# Substitutions at the interface of a nanobody with a YtkA-like domain

The starting design is a 120-residue nanobody modelled against the strands and adjoining loops of a YtkA-like domain-containing protein from Chloroflexota. All structures and effects on binding are computed, and none has been tested experimentally.

Target sequence: MDLFLHNANLLPRDQVRIERVAATPYPDGRRVKVEVDVTPFQERPNLEIVIRDQAQTLVATASVITPMHFKMEFNLHLRGIEDSAGDYRVQVQLYYEDIQSPQDTREIMLHIPGGS

Starting nanobody: EVQLLESGGGEVQPGGSLRLSCAASGFTLSNYIMSWYRQAPGKQREWVSEITRAGQLFYAESVKGRFTISRDNAKNTLYLQMSSLRAEDTAVYYCAKVDIIGVSGFDYHWGQGTLVTVKP

Co-folded model of the target and the binder:
């Protein structure tokens, strides 16, 4: 019981991490829902979200500056794709001062099934 | 006003080397995802290489091990070091800046290009 209350406390910036990343394609094949959960924080972090195809080509990106929530959902549009079916790599980076020194990085695979 | 000015193109023999430069003005280059693209005659523009804001490097399979992307933040300049050049590398090379549009989209701001010709 008390241990769970301590885990609910807001943590200082050096203990903030990405706890979960999930990616779900929309049925239209042109949008992807990216969910990001982070450690409850005393100071707001920044996030960088990037989606690449198997050829490593950038197809979506978002920059999230000082979000207020610990659980977040983003709808990203895929660019430059006529047929979105296939596999993609989703990367989320968490940083405070310098994106070149990210505090945490998570990668997941996303599969978009063939059209309707 | 955002401007990208490529230079360093020219003629080279197979197996040779060139370094392309992209001088950026109107923005701080290291704050953006930056890419190189190329377009050979009669072909669609194709992605070559990219450097992220975090400094991660990505390469198209056709150029891995031969090309190196880098940036010099003091000069606000992006580079593409090309080595072991082949005839199929002949193209106009473009520098590109990723512009985030609205909440969830992006497009590119393109330079004017520099021609690389690898002689047979």
């Amino acid at each position: 019981m008390d241990l769970f209350l301590h885990n609910a406390n807001l943590l200082p910036r050096d203990q903030v991490r990405i706890e979960r990343v999930a990616a779900t394609p929309y049925p239209d094949g042109r949008r992807v829902k990216v969910e990001v959960d982070v450690t409850p924080f005393q100071e707001r972090p920044n996030l960088e979200i990037v989606i690449r195809d198997q050829a490593q080509t950038l197809v979506a990106t978002a920059s999230v500056i000082t979000p207020m929530h610990f659980k977040m959902e983003f709808n990203l549009h895929l660019r430059g794709i006529e047929d979105s079916a296939g596999d993609y790599r989703v990367q989320v980076q968490l940083y405070y001062e310098d994106i070149q020194s990210p505090q945490d990085t998570r990668e997941i695979m996303l599969h978009i099934p063939g059209g309707s | 006003e955002v401007q990208l000015l490529e230079s360093g193109g020219g003629e080279v023999q197979p197996g040779g080397s060139l370094r392309l430069s992209c001088a950026a003005s109107g923005f701080t280059l290291s704050n953006y995802i930056m890419s190189w693209y190329r377009q050979a005659p009669g072909k669609q523009r194709e992605w070559v290489s990219e450097i992220t804001r975090a400094g991660q490097l990505f390469y198209a399979e056709s150029v891995k091990g031969r090309f190196t992307i880098s940036r010099d933040n003091a000069k606000n300049t992006l580079y593409l070091q090309m080595s072991s050049l082949r005839a199929e590398d002949t193209a106009v090379y473009y520098c590109a800046k990723v512009d985030i549009i609205g909440v969830s989209g992006f497009d590119y701001h393109w330079g004017q290009g520099t021609l690389v010709t690898v002689k047979p």

Numbering is sequential along each chain and follows no antibody scheme, and residues belong to the binder unless labelled as the target's. In CDR2, E50 and R53 form salt bridges with target R52 and E48, respectively, while F58 lies against target R52 and Q56. In CDR3, S104 pairs with the backbone of target H77, F106 covers target L58 to T61, and D107 and Y108 meet target R79. I33 of CDR1 rests on target L58 and T61, and framework W47 on target Q56. Each round modifies the reference, the best design so far, and is compared with it.

1. The F58Y/S104G variant is predicted to bind better and becomes the reference. Y58 keeps the contacts with target R52 and Q56. G104 gives up serine's contacts with target N75, L76 and H77 but retains the main-chain hydrogen bond to target H77. Glycine's flexibility may ease that pairing, although either substitution could account for the gain.

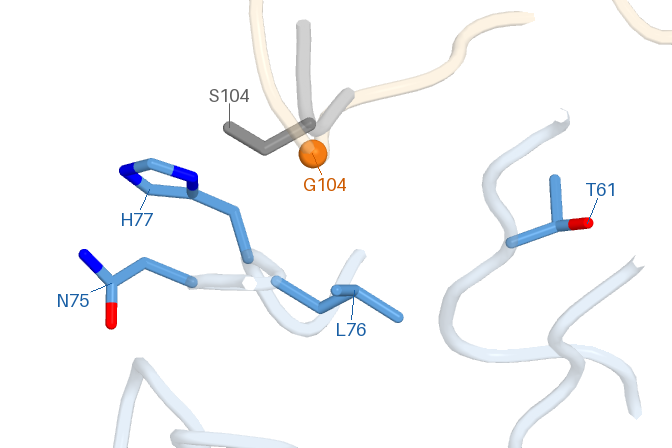
S104G beside target N75, L76 and H77, with the old side chain gray, the new one orange and target residues blue. Throughout, dashed lines are the polar contacts of just the one model drawn; a bond that most other predictions lack is treated as absent in the text.

2. In the computed comparison, D107T weakens binding. The salt bridge to target R79 shrinks to a glancing contact, and Y108 also loses its packing there. New contacts of R53 with target S63 and V98 with target L58 apparently cannot make up for the missing charge.

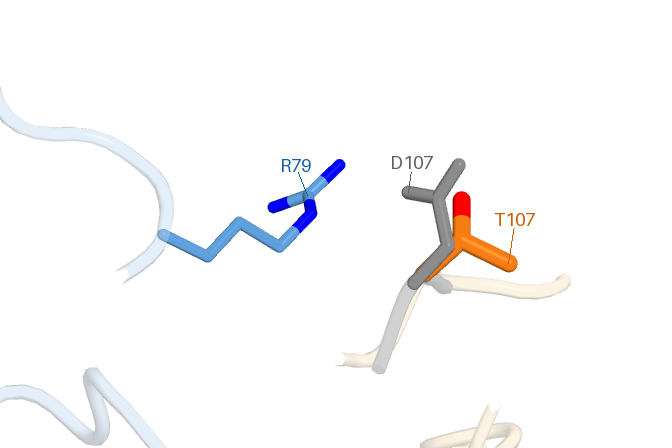
D107T beside target R79.

3. G104E/F106L is expected to give a far looser binder than the reference. G104 paired with target H77, and F106 spanned target L58 to T61 and R79. The variant has no reliable modelled placement, so the effects of the added charge and the lost ring cannot be separated.

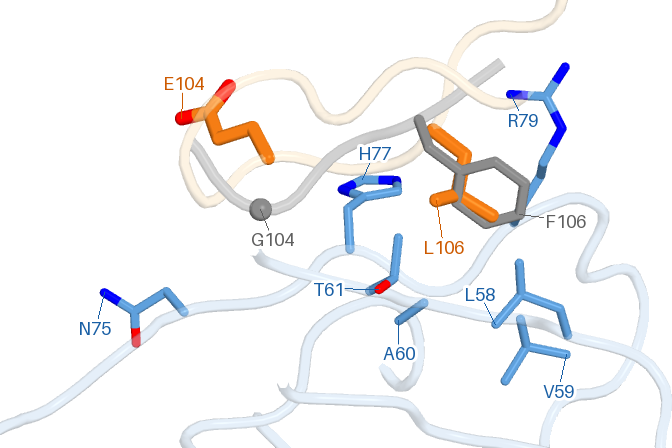
G104E/F106L with target L58 to T61, N75, H77 and R79.

4. Against the target, Q56A/F106L is predicted to perform far worse than the reference, again without a dependable binding mode. The binder's Q56, in CDR2, only grazed target Q91 and Q93. Suspicion therefore falls on the recurring F106L, though it is not tested alone.

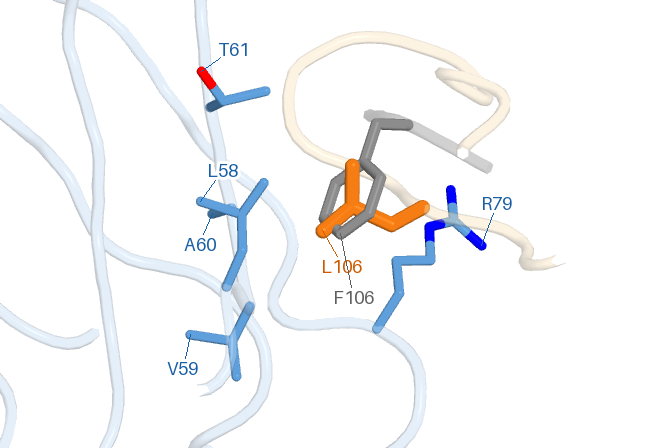
F106L with target L58 to T61 and R79.

5. The E50N/F106V variant is predicted to bind far worse, and its position on the target is uncertain. Asparagine lacks the charge that paired with target R52, and valine offers much less packing surface than phenylalanine. Either loss might suffice.

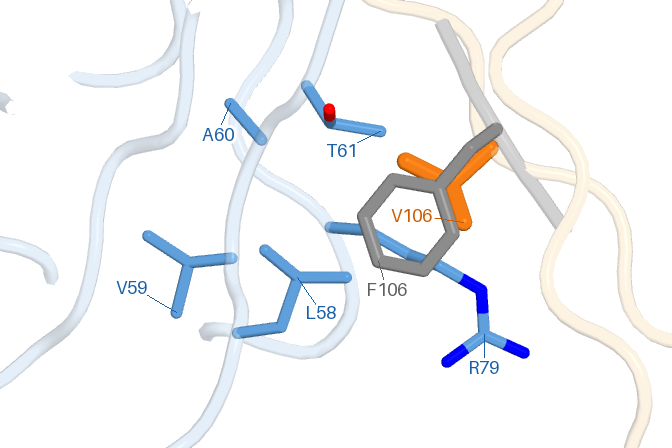
F106V laid onto the earlier pose, with target L58 to T61 and R79.

6. In the calculations, Y59L leaves binding about unchanged, and the reference is retained. This CDR2 tyrosine only brushed target A55 and Q56, and leucine still brushes the latter. Such a peripheral role plausibly explains the tolerance.

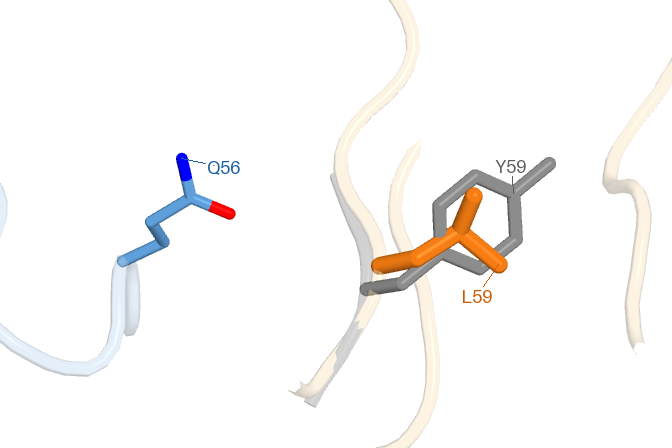
Y59L beside target Q56.

7. D107T/Y108E is expected to bind far more loosely than the reference and yields no trustworthy complex. The drop exceeds that of D107T alone, implicating Y108E in this background. A neighbouring glutamate apparently cannot replace the aspartate and ring that held target R79.

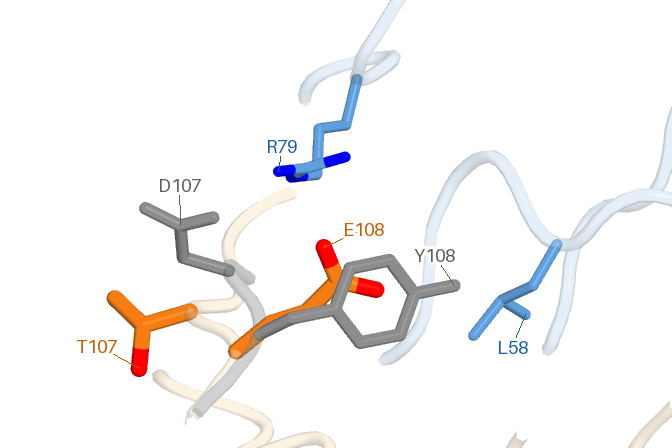
D107T/Y108E laid onto the earlier pose, with target L58 and R79.

8. Against the target, R53H is predicted to fare far worse than the reference and cannot be placed reliably. Arginine formed a salt bridge with target E48, hydrogen-bonded to target Y95 and lay against target I99. Histidine, shorter and mostly neutral, probably cannot serve all three partners.

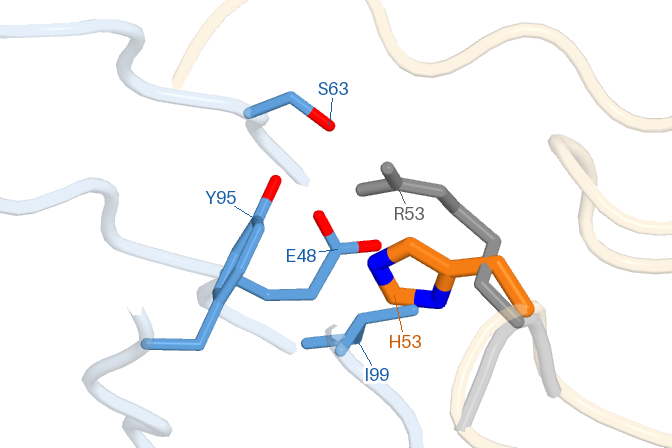
R53H laid onto the earlier pose, with target E48, S63, Y95 and I99.

9. The Y58F/Y108F variant, which lacks two hydroxyl groups, is predicted to bind worse. F58 keeps target R52 but loses target Q56, F108 still rests on target R79, and V98 gains contact with target L58. At least one hydroxyl seems useful, but the pair does not reveal which.

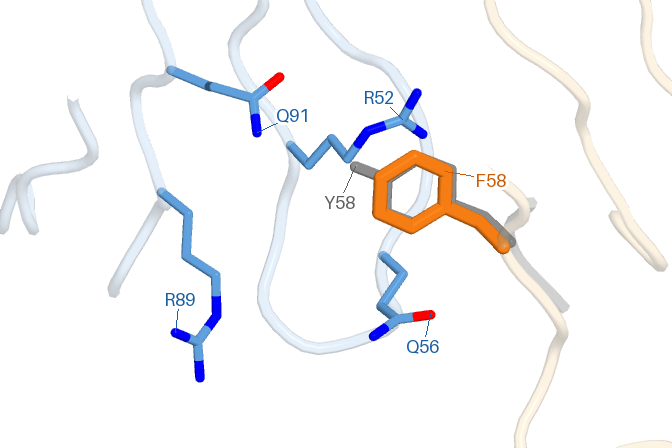
Y58F with target R52, Q56, R89 and Q91.

10. In the computed comparison, Y58D/I100V greatly weakens binding and leaves the complex poorly defined. Aspartate removes the ring that lay against target R52 and Q56, while valine shortens a CDR3 side chain that touched target T61 and A62. Lost packing at either site could be responsible.

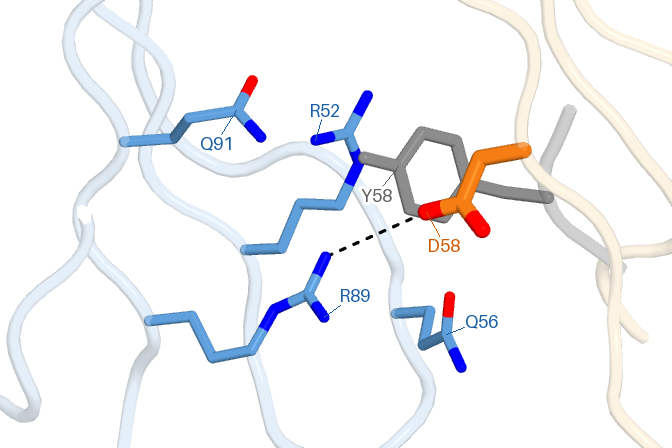
Y58D with target R52, Q56, R89 and Q91.

11. G104Y is expected to give a looser binder than the reference. Tyrosine keeps the main-chain bond to target H77 and adds packing against target A62, F74, N75 and L76, while R53 gains a hydrogen bond to target S63. These contacts do not explain the decline, which may reflect a cost to the loop's conformation.

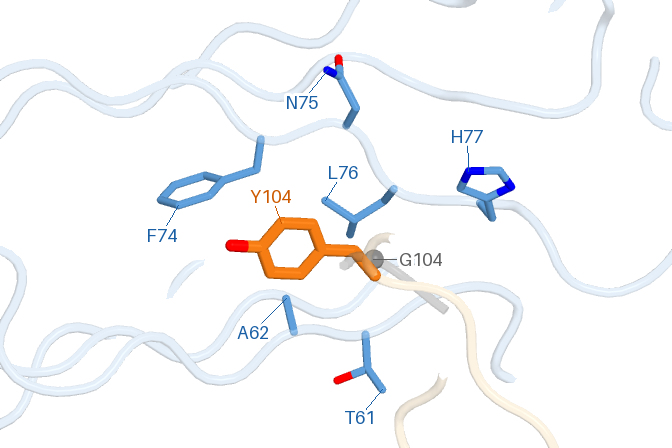
G104Y with target A62 and F74 to H77.

12. Against the target, T52I/R53K is predicted to perform far worse than the reference, with no settled orientation. Lysine preserves the charge facing target E48 but lacks arginine's branched hydrogen-bonding group. Isoleucine may also contribute, since it puts a nonpolar group where T52 of CDR2 skimmed target R52.

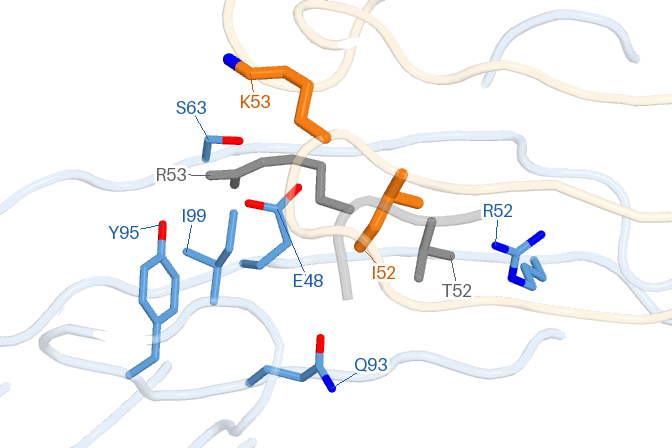
T52I/R53K with target E48, R52, Y95 and I99.

13. The D107S/Y108E variant is predicted to bind far worse, and its contacts cannot be assigned. As in round 7, both the aspartate and the ring that engaged target R79 are gone, and serine in place of threonine brings no rescue.

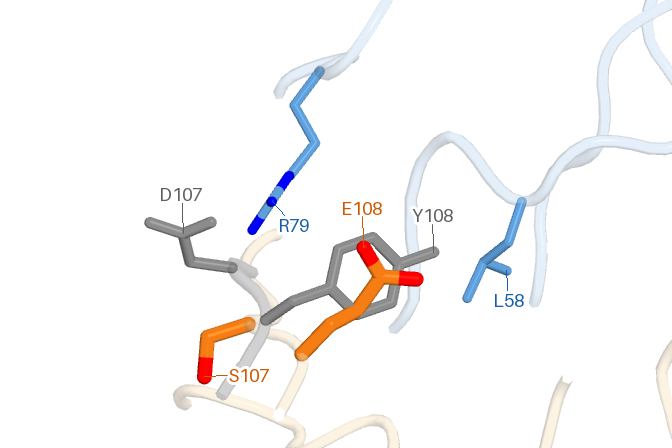
D107S/Y108E with target L58 and R79.

14. In the calculations, F106R sharply weakens binding and leaves no credible placement. This single substitution shows that position 106 matters in itself. Arginine probably suits neither the nonpolar patch of target L58, V59 and A60 nor the like charge of target R79.

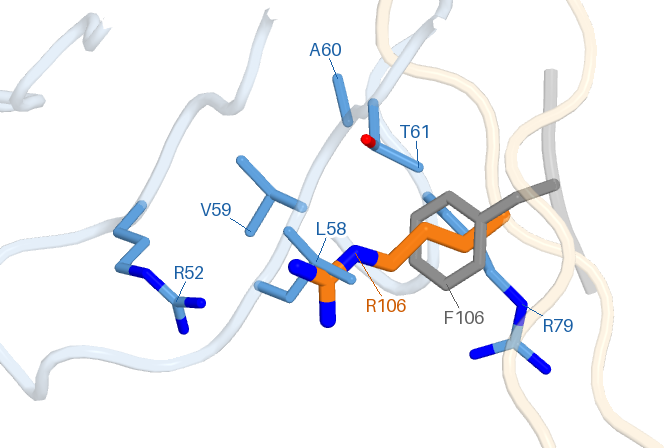
F106R laid onto the earlier pose, with target R52, L58 to T61 and R79.

15. T52D is expected to give a tighter binder and is carried forward. Like threonine, aspartate only skims target R52, and it now also grazes target Q91. Elsewhere, R53 gains packing against target E48, V98 meets target L58, and Y59 forms a backbone hydrogen bond to target Q56. Attraction to target R52 may help seat the binder, although D52 forms no salt bridge.

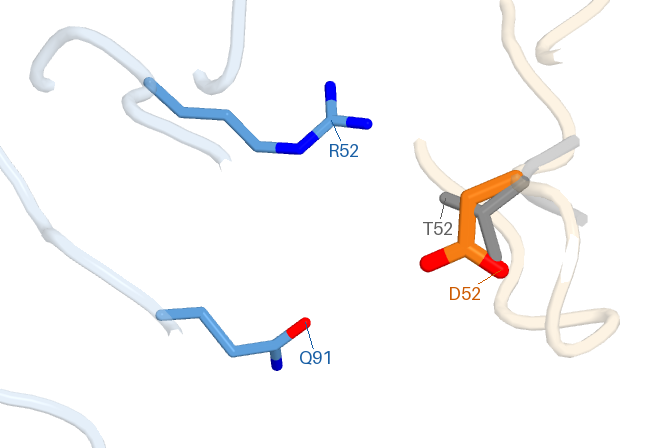
T52D with target R52 and Q91.

16. Against the target, E50D/R53Y is predicted to fare far worse than the new reference, without a reliable binding mode. E50 reached target R52 and L58, which the shorter aspartate may not manage. Tyrosine cannot reproduce the salt bridge from R53 to target E48, so both substitutions are suspect.

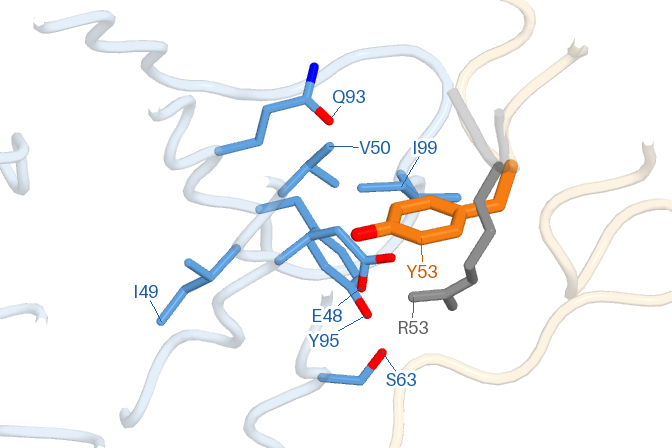
R53Y laid onto the earlier pose, with target E48, S63, Y95 and I99.

17. The Y58Q/Y108V variant is predicted to bind far worse, and its geometry is unresolved. The two rings lay against target R52 and R79, respectively. Aromatic faces pack well on arginine's flat charged group, which may explain the loss, though the share of each site is unknown.

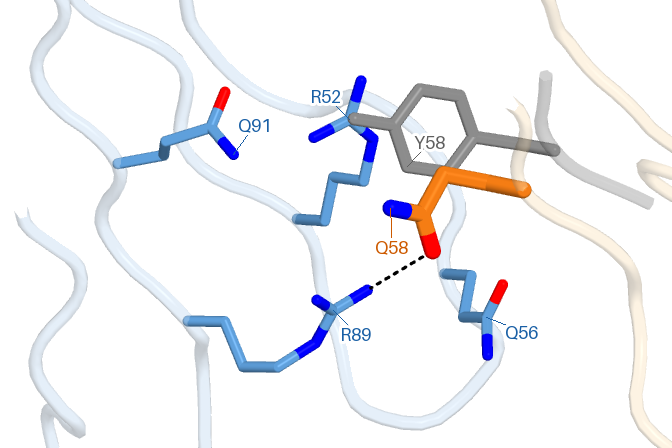
Y58Q with target R52, Q56, R89 and Q91.

18. In the computed comparison, I100F/G105T strengthens binding and becomes the reference. Where G105 of CDR3 made only slight contact, T105 hydrogen-bonds to and packs against target H77. F100 keeps target T61 but loses target A62, and the Y59 and V98 contacts from round 15 disappear. The added hold on target H77 is a plausible cause, but neither substitution is isolated.

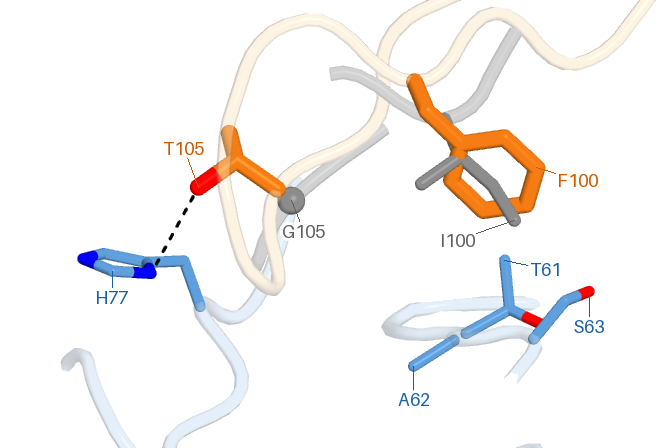
I100F/G105T with target T61, A62, S63 and H77.

19. E50V is expected to give a far looser binder than the reference, with no well-defined complex. Glutamate paired with target R52 and packed against target L58. Valine is short and uncharged, suggesting that nonpolar contact alone is insufficient here.

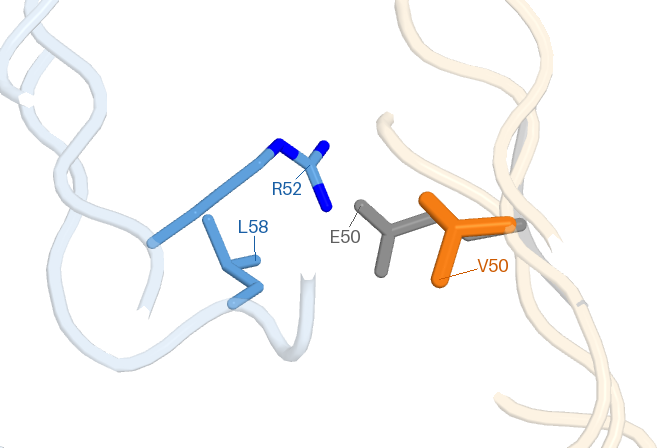
E50V laid onto the earlier pose, with target R52 and L58.

The best design overall comes from round 18, carries T52D/F58Y/I100F/S104G/G105T, and is predicted to bind far better than the start, through a confidently modelled interface.

Final nanobody: EVQLLESGGGEVQPGGSLRLSCAASGFTLSNYIMSWYRQAPGKQREWVSEIDRAGQLYYAESVKGRFTISRDNAKNTLYLQMSSLRAEDTAVYYCAKVDFIGVGTFDYHWGQGTLVTVKP

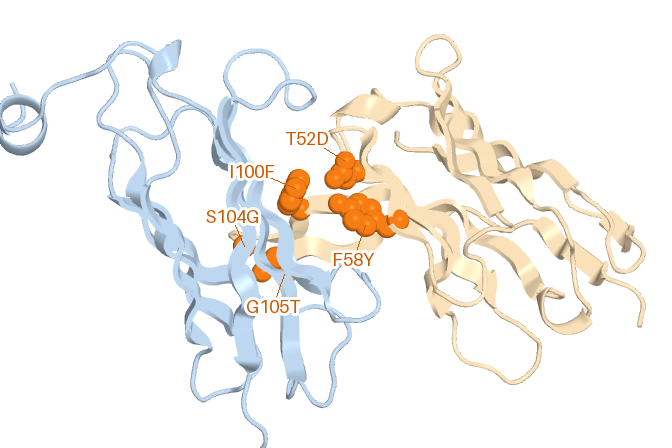
The final complex, with the target pale blue, the binder pale orange and side chains that differ from the start as orange spheres.

The predictions favor a binder that complements three target charges: E50 for target R52, R53 for target E48, and D107 for target R79. They also favor aromatic packing, with F106 across target L58 to T61, Y58 against target R52 and Q56, and Y108 against target R79. Around these anchors, the preferred residues are an aspartate at 52, a glycine at 104 pairing with the backbone of target H77, and F100 with T105, supported only as a pair. Peripheral position 59 tolerates leucine. The predictions argue against removing the salt bridges, replacing the rings at 58, 106 and 108 with smaller or charged side chains, and adding bulk at 104, even when it creates more contacts.